Designing a nanobody against CpcD

The surface that this nanobody covers on CpcD, a protein from cyanobacteria, is made of beta strands and adjoining loops, with a mix of nonpolar, polar and charged side chains. All structures and binding outcomes here are computed predictions, and none has been measured.

The target sequence is: MQNSSKCTTSYKILTSPSQYQPCHIRVPDLNKPIAAIRSDGKYYSLFKITDDTQQAVQLIKRLSARGEETIITKTVKGYGIWVFEPEAIA

The starting binder is: EVQLVESGGGVVQPGGSLRLSCAASGFNLDYYLVSWVRQAPGKGPEWVSWIIPFADITFYADSVKGRFTISRDNSKNTLYLQMNSLRPEDTALYYCATDSPFRRQILSSSQGTLVTVSS

This is the structural model for those sequences.
């Protein structure tokens, strides 16, 4: 059931590996490529890996408050938190 | 304190196999993106493969897909790279690295082991 208090947050949770594609991308402010995932034509770079659900929720709230669009990859053991890279070059 | 130590390099003929190991100490690999990086003579570094702890998320460069397999042994805090069907262009210094989760920094890297594939 969707929580209406979260309609202003820009995040989604992906629970299956088929929903994203691991890749390496370049961004203008870095001299080397970085690890990322591609989902729905957008690229997201790794922000944090954690097994702590409360930490993951707190990070999503903080990133949303900063205007960041995020993806959470949920696995059996934990979470990956990824942030949209609007200037990514694949 | 924080260390990555690689092993398993050497000289092989084309079509041969090698298995590289990277043992971590001073930190738990589960909480880091961990990668194998190679640097061929006269070229810049290439990220060959990486793995996300806790997940089945792996990445392979197109140049090694189907030939190389990254894996990790949780009980030994060790990263592996199985390299099959080796080609002369795979000749490079190979090292392992952990990246900062803030999209930019190598947290620690090993010194590297030379892999030479010669006909």

Residues are numbered sequentially along each chain, without an antibody numbering scheme. Each round mutates the baseline, meaning the best binder so far. The first baseline is the starting binder, which cannot be placed on the target with confidence.

Problem 1. Is the Asp30Ala/Leu33Arg variant expected to keep, gain or lose binding?

Solution. It is expected to lose binding. The binder gives up an acid at position 30 and trades a nonpolar side chain for a positive one at 33. Neither version has a reliable pose, so contacts cannot explain the loss.

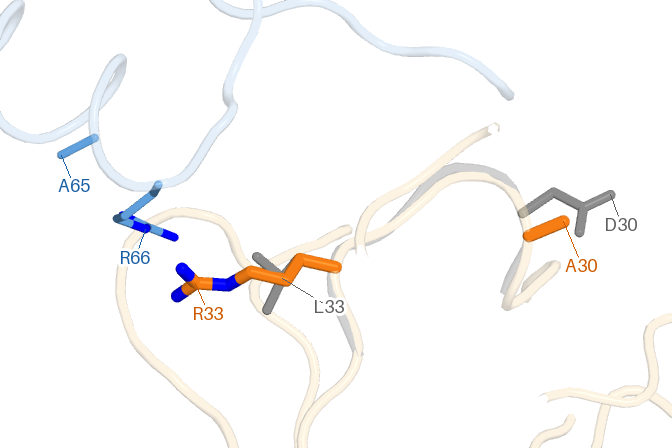
Asp30Ala/Leu33Arg near target Ala65 and Arg66, with the old binder laid onto the new pose, old side chains gray, new ones orange and target residues blue. Here and below, any dashes link polar atoms that lie close in one sampled model; the text follows the consensus of the predictions, so the two can differ.

Problem 2. Does Leu33Arg/Pro101Leu help or harm binding?

Solution. It harms predicted binding, and the pose remains uncertain. Both pairs so far include Leu33Arg, which casts suspicion on a charge there, but neither isolates it.

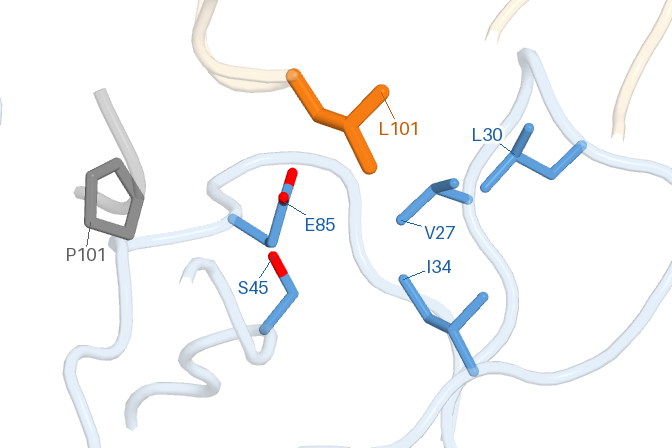
Pro101Leu near target Leu30, Ile34 and Ser45, with the old binder laid onto the new pose.

Problem 3. Can you tell whether Ile57Arg/Phe59Tyr improves or worsens binding?

Solution. It worsens the prediction. Two nonpolar binder side chains give way to a charged one and a hydroxyl-bearing one, though there is no trustworthy pose to show what they meet.

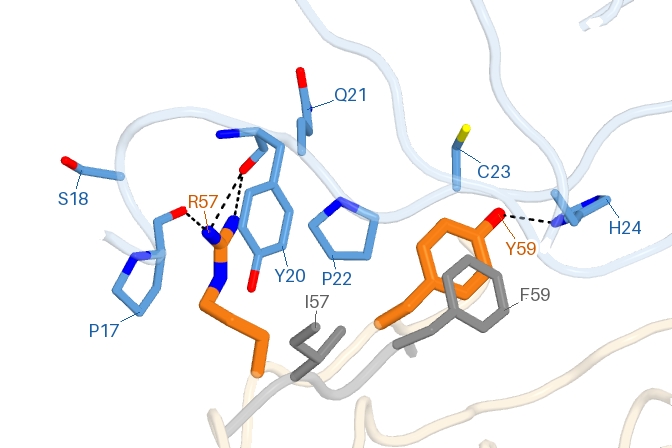
Ile57Arg/Phe59Tyr near target Tyr20, Pro22 and His24.

Problem 4. Should Phe54Pro keep, gain or lose binding?

Solution. It is predicted to lose binding. Proline removes an aromatic ring and a backbone NH and restricts the binder's loop. Any of these could matter, but placement is too uncertain to tell.

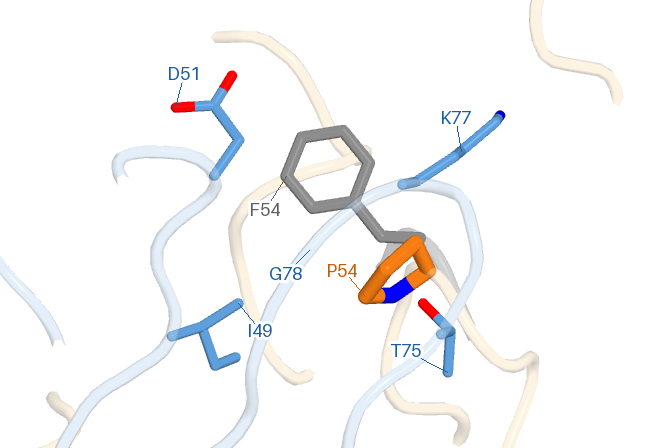
Phe54Pro near target Ile49, Asp51 and Lys77.

Problem 5. Say plainly whether Trp50Pro/Pro101Gly helps or harms binding.

Solution. It harms modelled binding, so the starting binder remains the baseline. Replacing tryptophan with proline removes a broad surface and may distort the backbone, but again there are no dependable contacts to consult.

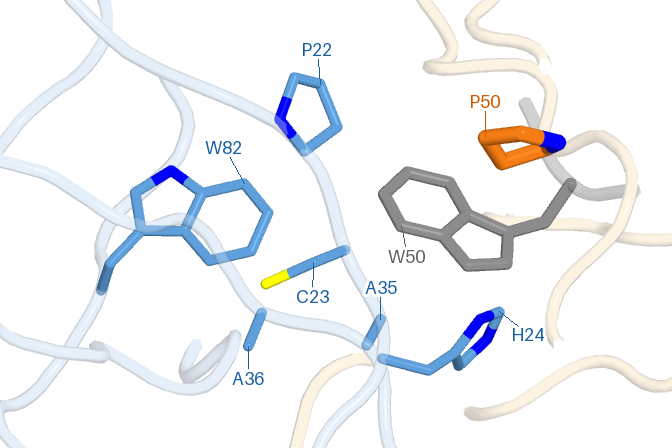
Trp50Pro near target Pro22, His24 and Ala35.

Problem 6. Does Phe54Asp/Pro101Phe improve or worsen binding?

Solution. Neither; the prediction looks neutral, and the baseline stays. There is now a pose to read, however. Binder Asp54 lies against target Thr75, Val76 and Lys77, hydrogen bonding to Thr75 and to the backbone of the other two, while binder Phe101 grazes target Phe47. Plausible hydrogen bonds alone do not make a better design.

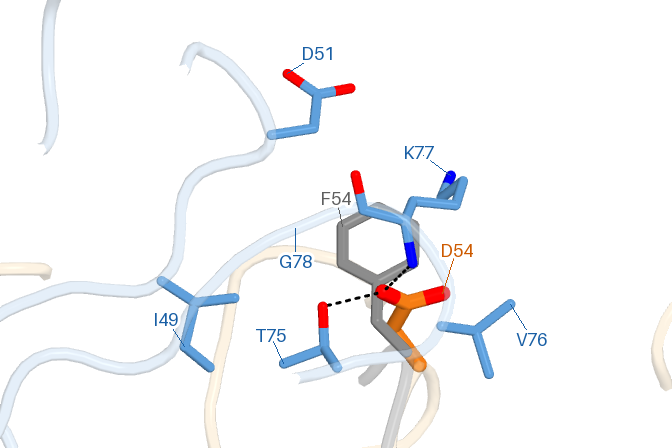
Phe54Asp near target Thr75, Val76 and Lys77.

Problem 7. Is Phe54Leu likely to keep, gain or lose binding?

Solution. It is predicted to gain a great deal and becomes the baseline. Where the phenylalanine version has no settled pose, binder Leu54 nestles against target Ile49, Thr50, Asp51 and Lys77, and its backbone hydrogen bonds to Thr75. This single mutation earns the credit. Leucine probably fills the space better than a bulky ring or proline, without the cost of burying aspartate's charge.

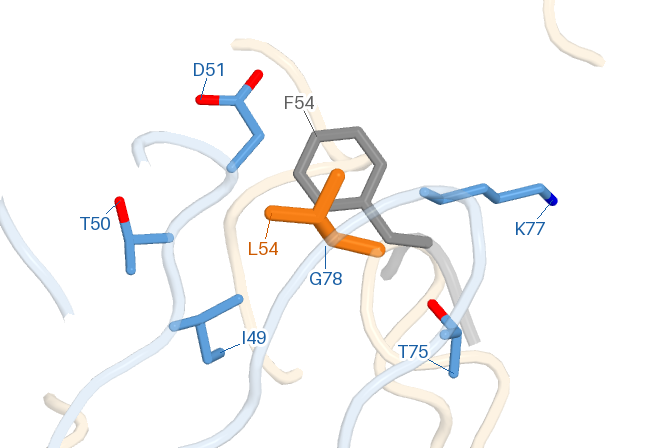
Phe54Leu near target Ile49, Thr50, Asp51 and Lys77.

Problem 8. Does Pro101Gly/Arg104Gly help or harm binding?

Solution. It helps predicted binding, and both mutations are carried forward. Binder Pro101 rests on target Leu46, whereas Gly101 only brushes Leu46 and Phe47. Binder Arg104 touches target Leu30, hydrogen bonds to Ser45 and forms a salt bridge with Glu85; Gly104 trades all this for a hydrogen bond from its backbone to target Lys32. The contacts alone do not explain the gain. Perhaps the glycines let the loop settle with less strain.

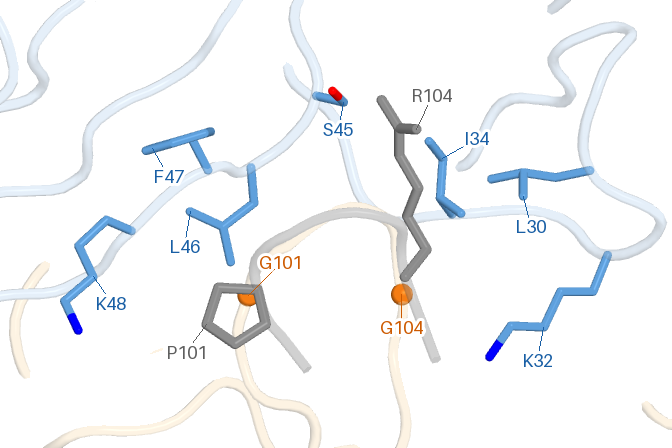
Pro101Gly/Arg104Gly near target Leu30, Lys32, Ser45 and Leu46.

Problem 9. Can you tell whether Thr58Leu improves or worsens binding?

Solution. Neither; it is computed to be about neutral and is not kept. Both side chains only skim target Pro22, so the added nonpolar surface probably has little to cover.

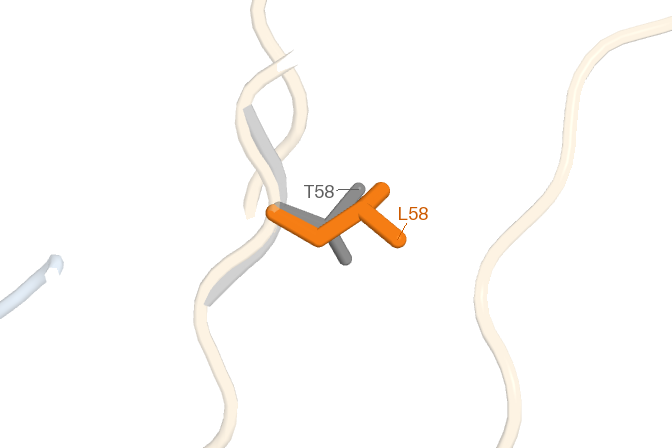
Thr58Leu, with no target residue close enough to draw.

Problem 10. Should Thr58Gly/Phe102Tyr keep, gain or lose binding?

Solution. It is expected to lose heavily and is dropped. Locally little changes: binder position 58 still skims target Pro22, and the ring at 102 still lies on target Phe47. Elsewhere, binder Ile52 leaves target Leu46, Ile49 and Trp82 for Tyr20, binder Leu33 gains target Ala35, and binder Asp30 forms a salt bridge with target Lys77. Losing the nonpolar cluster around Ile52 may be the cost, though neither mutation can be singled out.

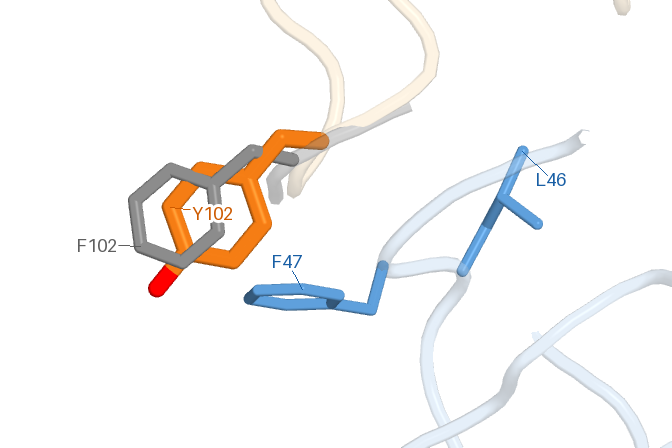
Phe102Tyr near target Leu46 and Phe47.

Problem 11. Say plainly whether Ala55Leu/Phe102Glu helps or harms binding.

Solution. It helps greatly in the prediction, and the pair joins the baseline. Binder Ala55 has only glancing contacts, while Leu55 presses on target Tyr79 and Gly80. At binder position 102, ring packing on target Phe47 gives way to backbone-to-backbone hydrogen bonds with Leu46 and Phe47. Binder Trp47 and Leu54 also reach target Lys32 and Gly78, respectively, as binder Trp50 and Ile57 lose packing on target His24 and Trp82. Leucine may fill the room left by the target's glycine, and backbone pairing may anchor the loop, but their shares cannot be separated.

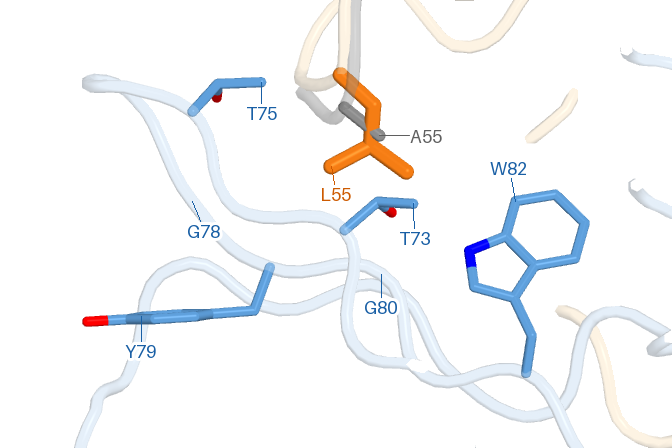
Ala55Leu near target Thr75, Tyr79 and Gly80.

Problem 12. Does Leu54His improve or worsen binding?

Solution. It worsens predicted binding, so leucine stays. Binder His54 retains contact with target Ile49, Asp51 and Lys77, keeps the bond to Thr75, and adds a hydrogen bond to the Lys77 backbone. It loses target Thr50 and Gly78, however, suggesting that a snug nonpolar fit is worth more here than an extra polar bond.

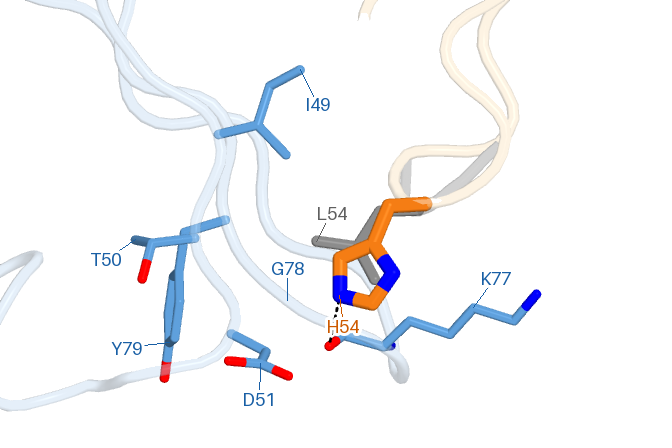
Leu54His near target Ile49, Thr50, Lys77 and Gly78.

Problem 13. Is Tyr31Asn/Glu102Arg expected to keep, gain or lose binding?

Solution. It is expected to keep it, and the baseline is unchanged. Binder Tyr31 leans on and hydrogen bonds to target Asp51, whereas Asn31 hardly reaches Asp51 or Ile49. Binder Arg102 preserves the backbone bonds to target Leu46 and Phe47. Such bonds need no particular side-chain charge, which may be why the reversal is tolerated.

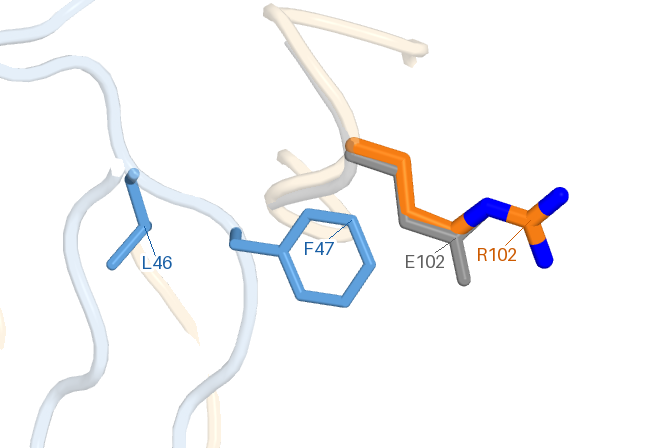
Glu102Arg near target Leu46 and Phe47.

Problem 14. Does Tyr31Asn/Leu55Thr help or harm binding?

Solution. It harms modelled binding severely and is discarded. Binder Asn31 again gives up the bond to target Asp51. Binder Thr55 keeps target Tyr79 but exchanges Gly80 for Thr75, while binder Trp50 and Ile57 gain packing on target His24 and Thr73. Since Tyr31Asn is tolerated in the previous round, the shorter, more polar threonine is the likelier cause, although it is not tested alone.

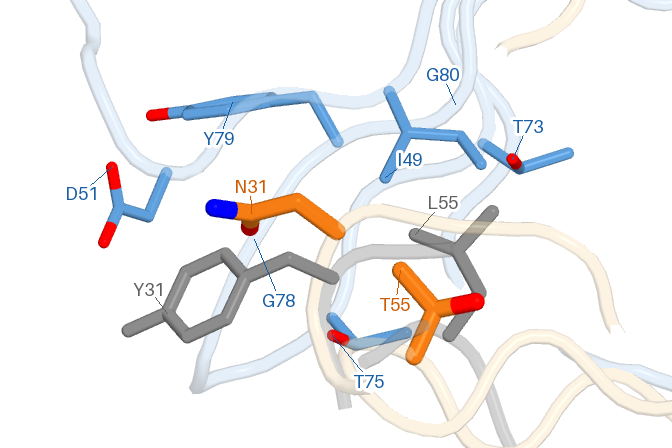
Tyr31Asn/Leu55Thr near target Asp51, Thr75, Tyr79 and Gly80.

Problem 15. Can you tell whether Pro53Ile/Thr58Ile improves or worsens binding?

Solution. Neither; predicted binding is about the same, and the pair is not adopted. Before and after, binder position 53 only grazes target Lys77, as position 58 does target Pro22. Both seem to sit at the margin of the interface.

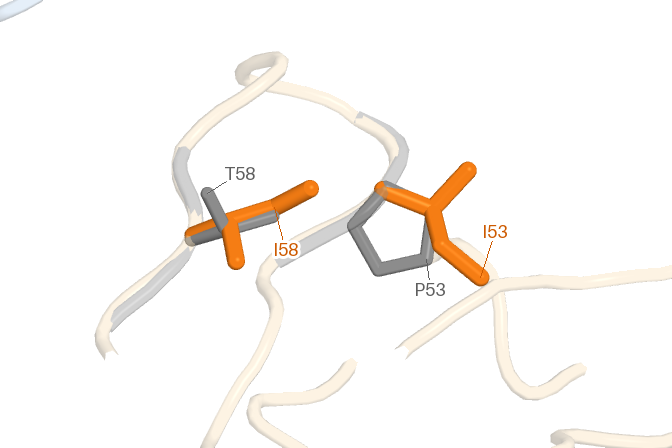
Pro53Ile/Thr58Ile, with no target residue near enough to show.

Problem 16. Should Tyr32Val/Leu33Asp keep, gain or lose binding?

Solution. It is predicted to lose a great deal and is not kept. Binder position 32 scarcely meets target Ile49 either way. Binder Leu33 covers target Leu46, but Asp33 instead sits against Ala35 and hydrogen bonds to His24. Binder Trp50 loses target Ala35 and trades its hydrogen bond to His24 for packing, while binder Trp47 bonds to His24 and leaves target Lys32. Binder Leu55 gains target Trp82. A charge in this nonpolar patch plausibly unsettles its neighbors, though Tyr32Val may contribute.

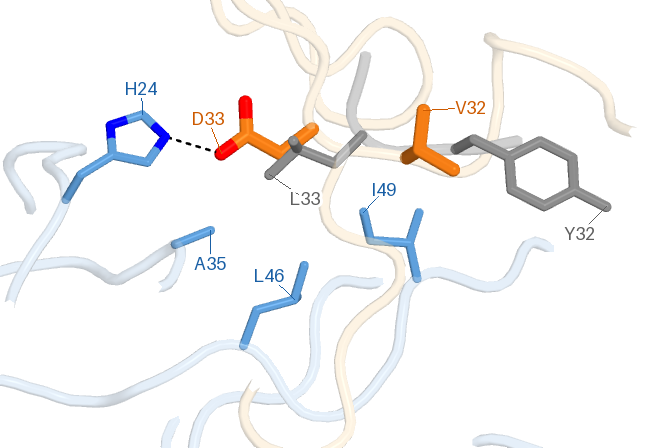
Tyr32Val/Leu33Asp near target His24, Ala35, Leu46 and Ile49.

The best design overall is the round 11 baseline, Phe54Leu/Ala55Leu/Pro101Gly/Phe102Glu/Arg104Gly. It ranks far above the start and has a confidently predicted interface.

Its sequence is: EVQLVESGGGVVQPGGSLRLSCAASGFNLDYYLVSWVRQAPGKGPEWVSWIIPLLDITFYADSVKGRFTISRDNSKNTLYLQMNSLRPEDTALYYCATDSGERGQILSSSQGTLVTVSS

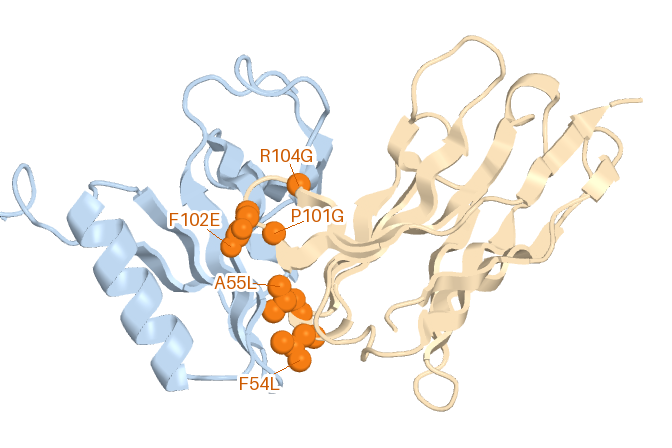
The whole final complex, with the target pale blue, the binder pale orange and side chains that differ from the start as orange spheres.

Against CpcD, the predictions favor leucine at binder position 54, between target Ile49 and Lys77, and, on evidence from paired mutations, another at 55, over target Tyr79 and Gly80. Nonpolar and aromatic side chains carry much of the remaining interface. Binder Leu33 and Ile52 share target Leu46, while binder Trp47, Trp50, Ile57 and Phe59 cover the region around target Pro22 and His24.

In the binder's long loop, the predictions favor glycines at 101 and 104 together, and backbone pairing with target Leu46 and Phe47, which either glutamate or arginine at 102 can supply. Binder Arg103, never varied, joins that pairing and forms salt bridges with target Asp29 and Glu85.

Larger nonpolar side chains at binder positions 53 and 58 bring no predicted benefit. The predictions disfavor phenylalanine, histidine or proline at 54 and, less certainly, a charge at 33, threonine at 55, and changes that pull Ile52 from its nonpolar partners, even when a new salt bridge appears in exchange.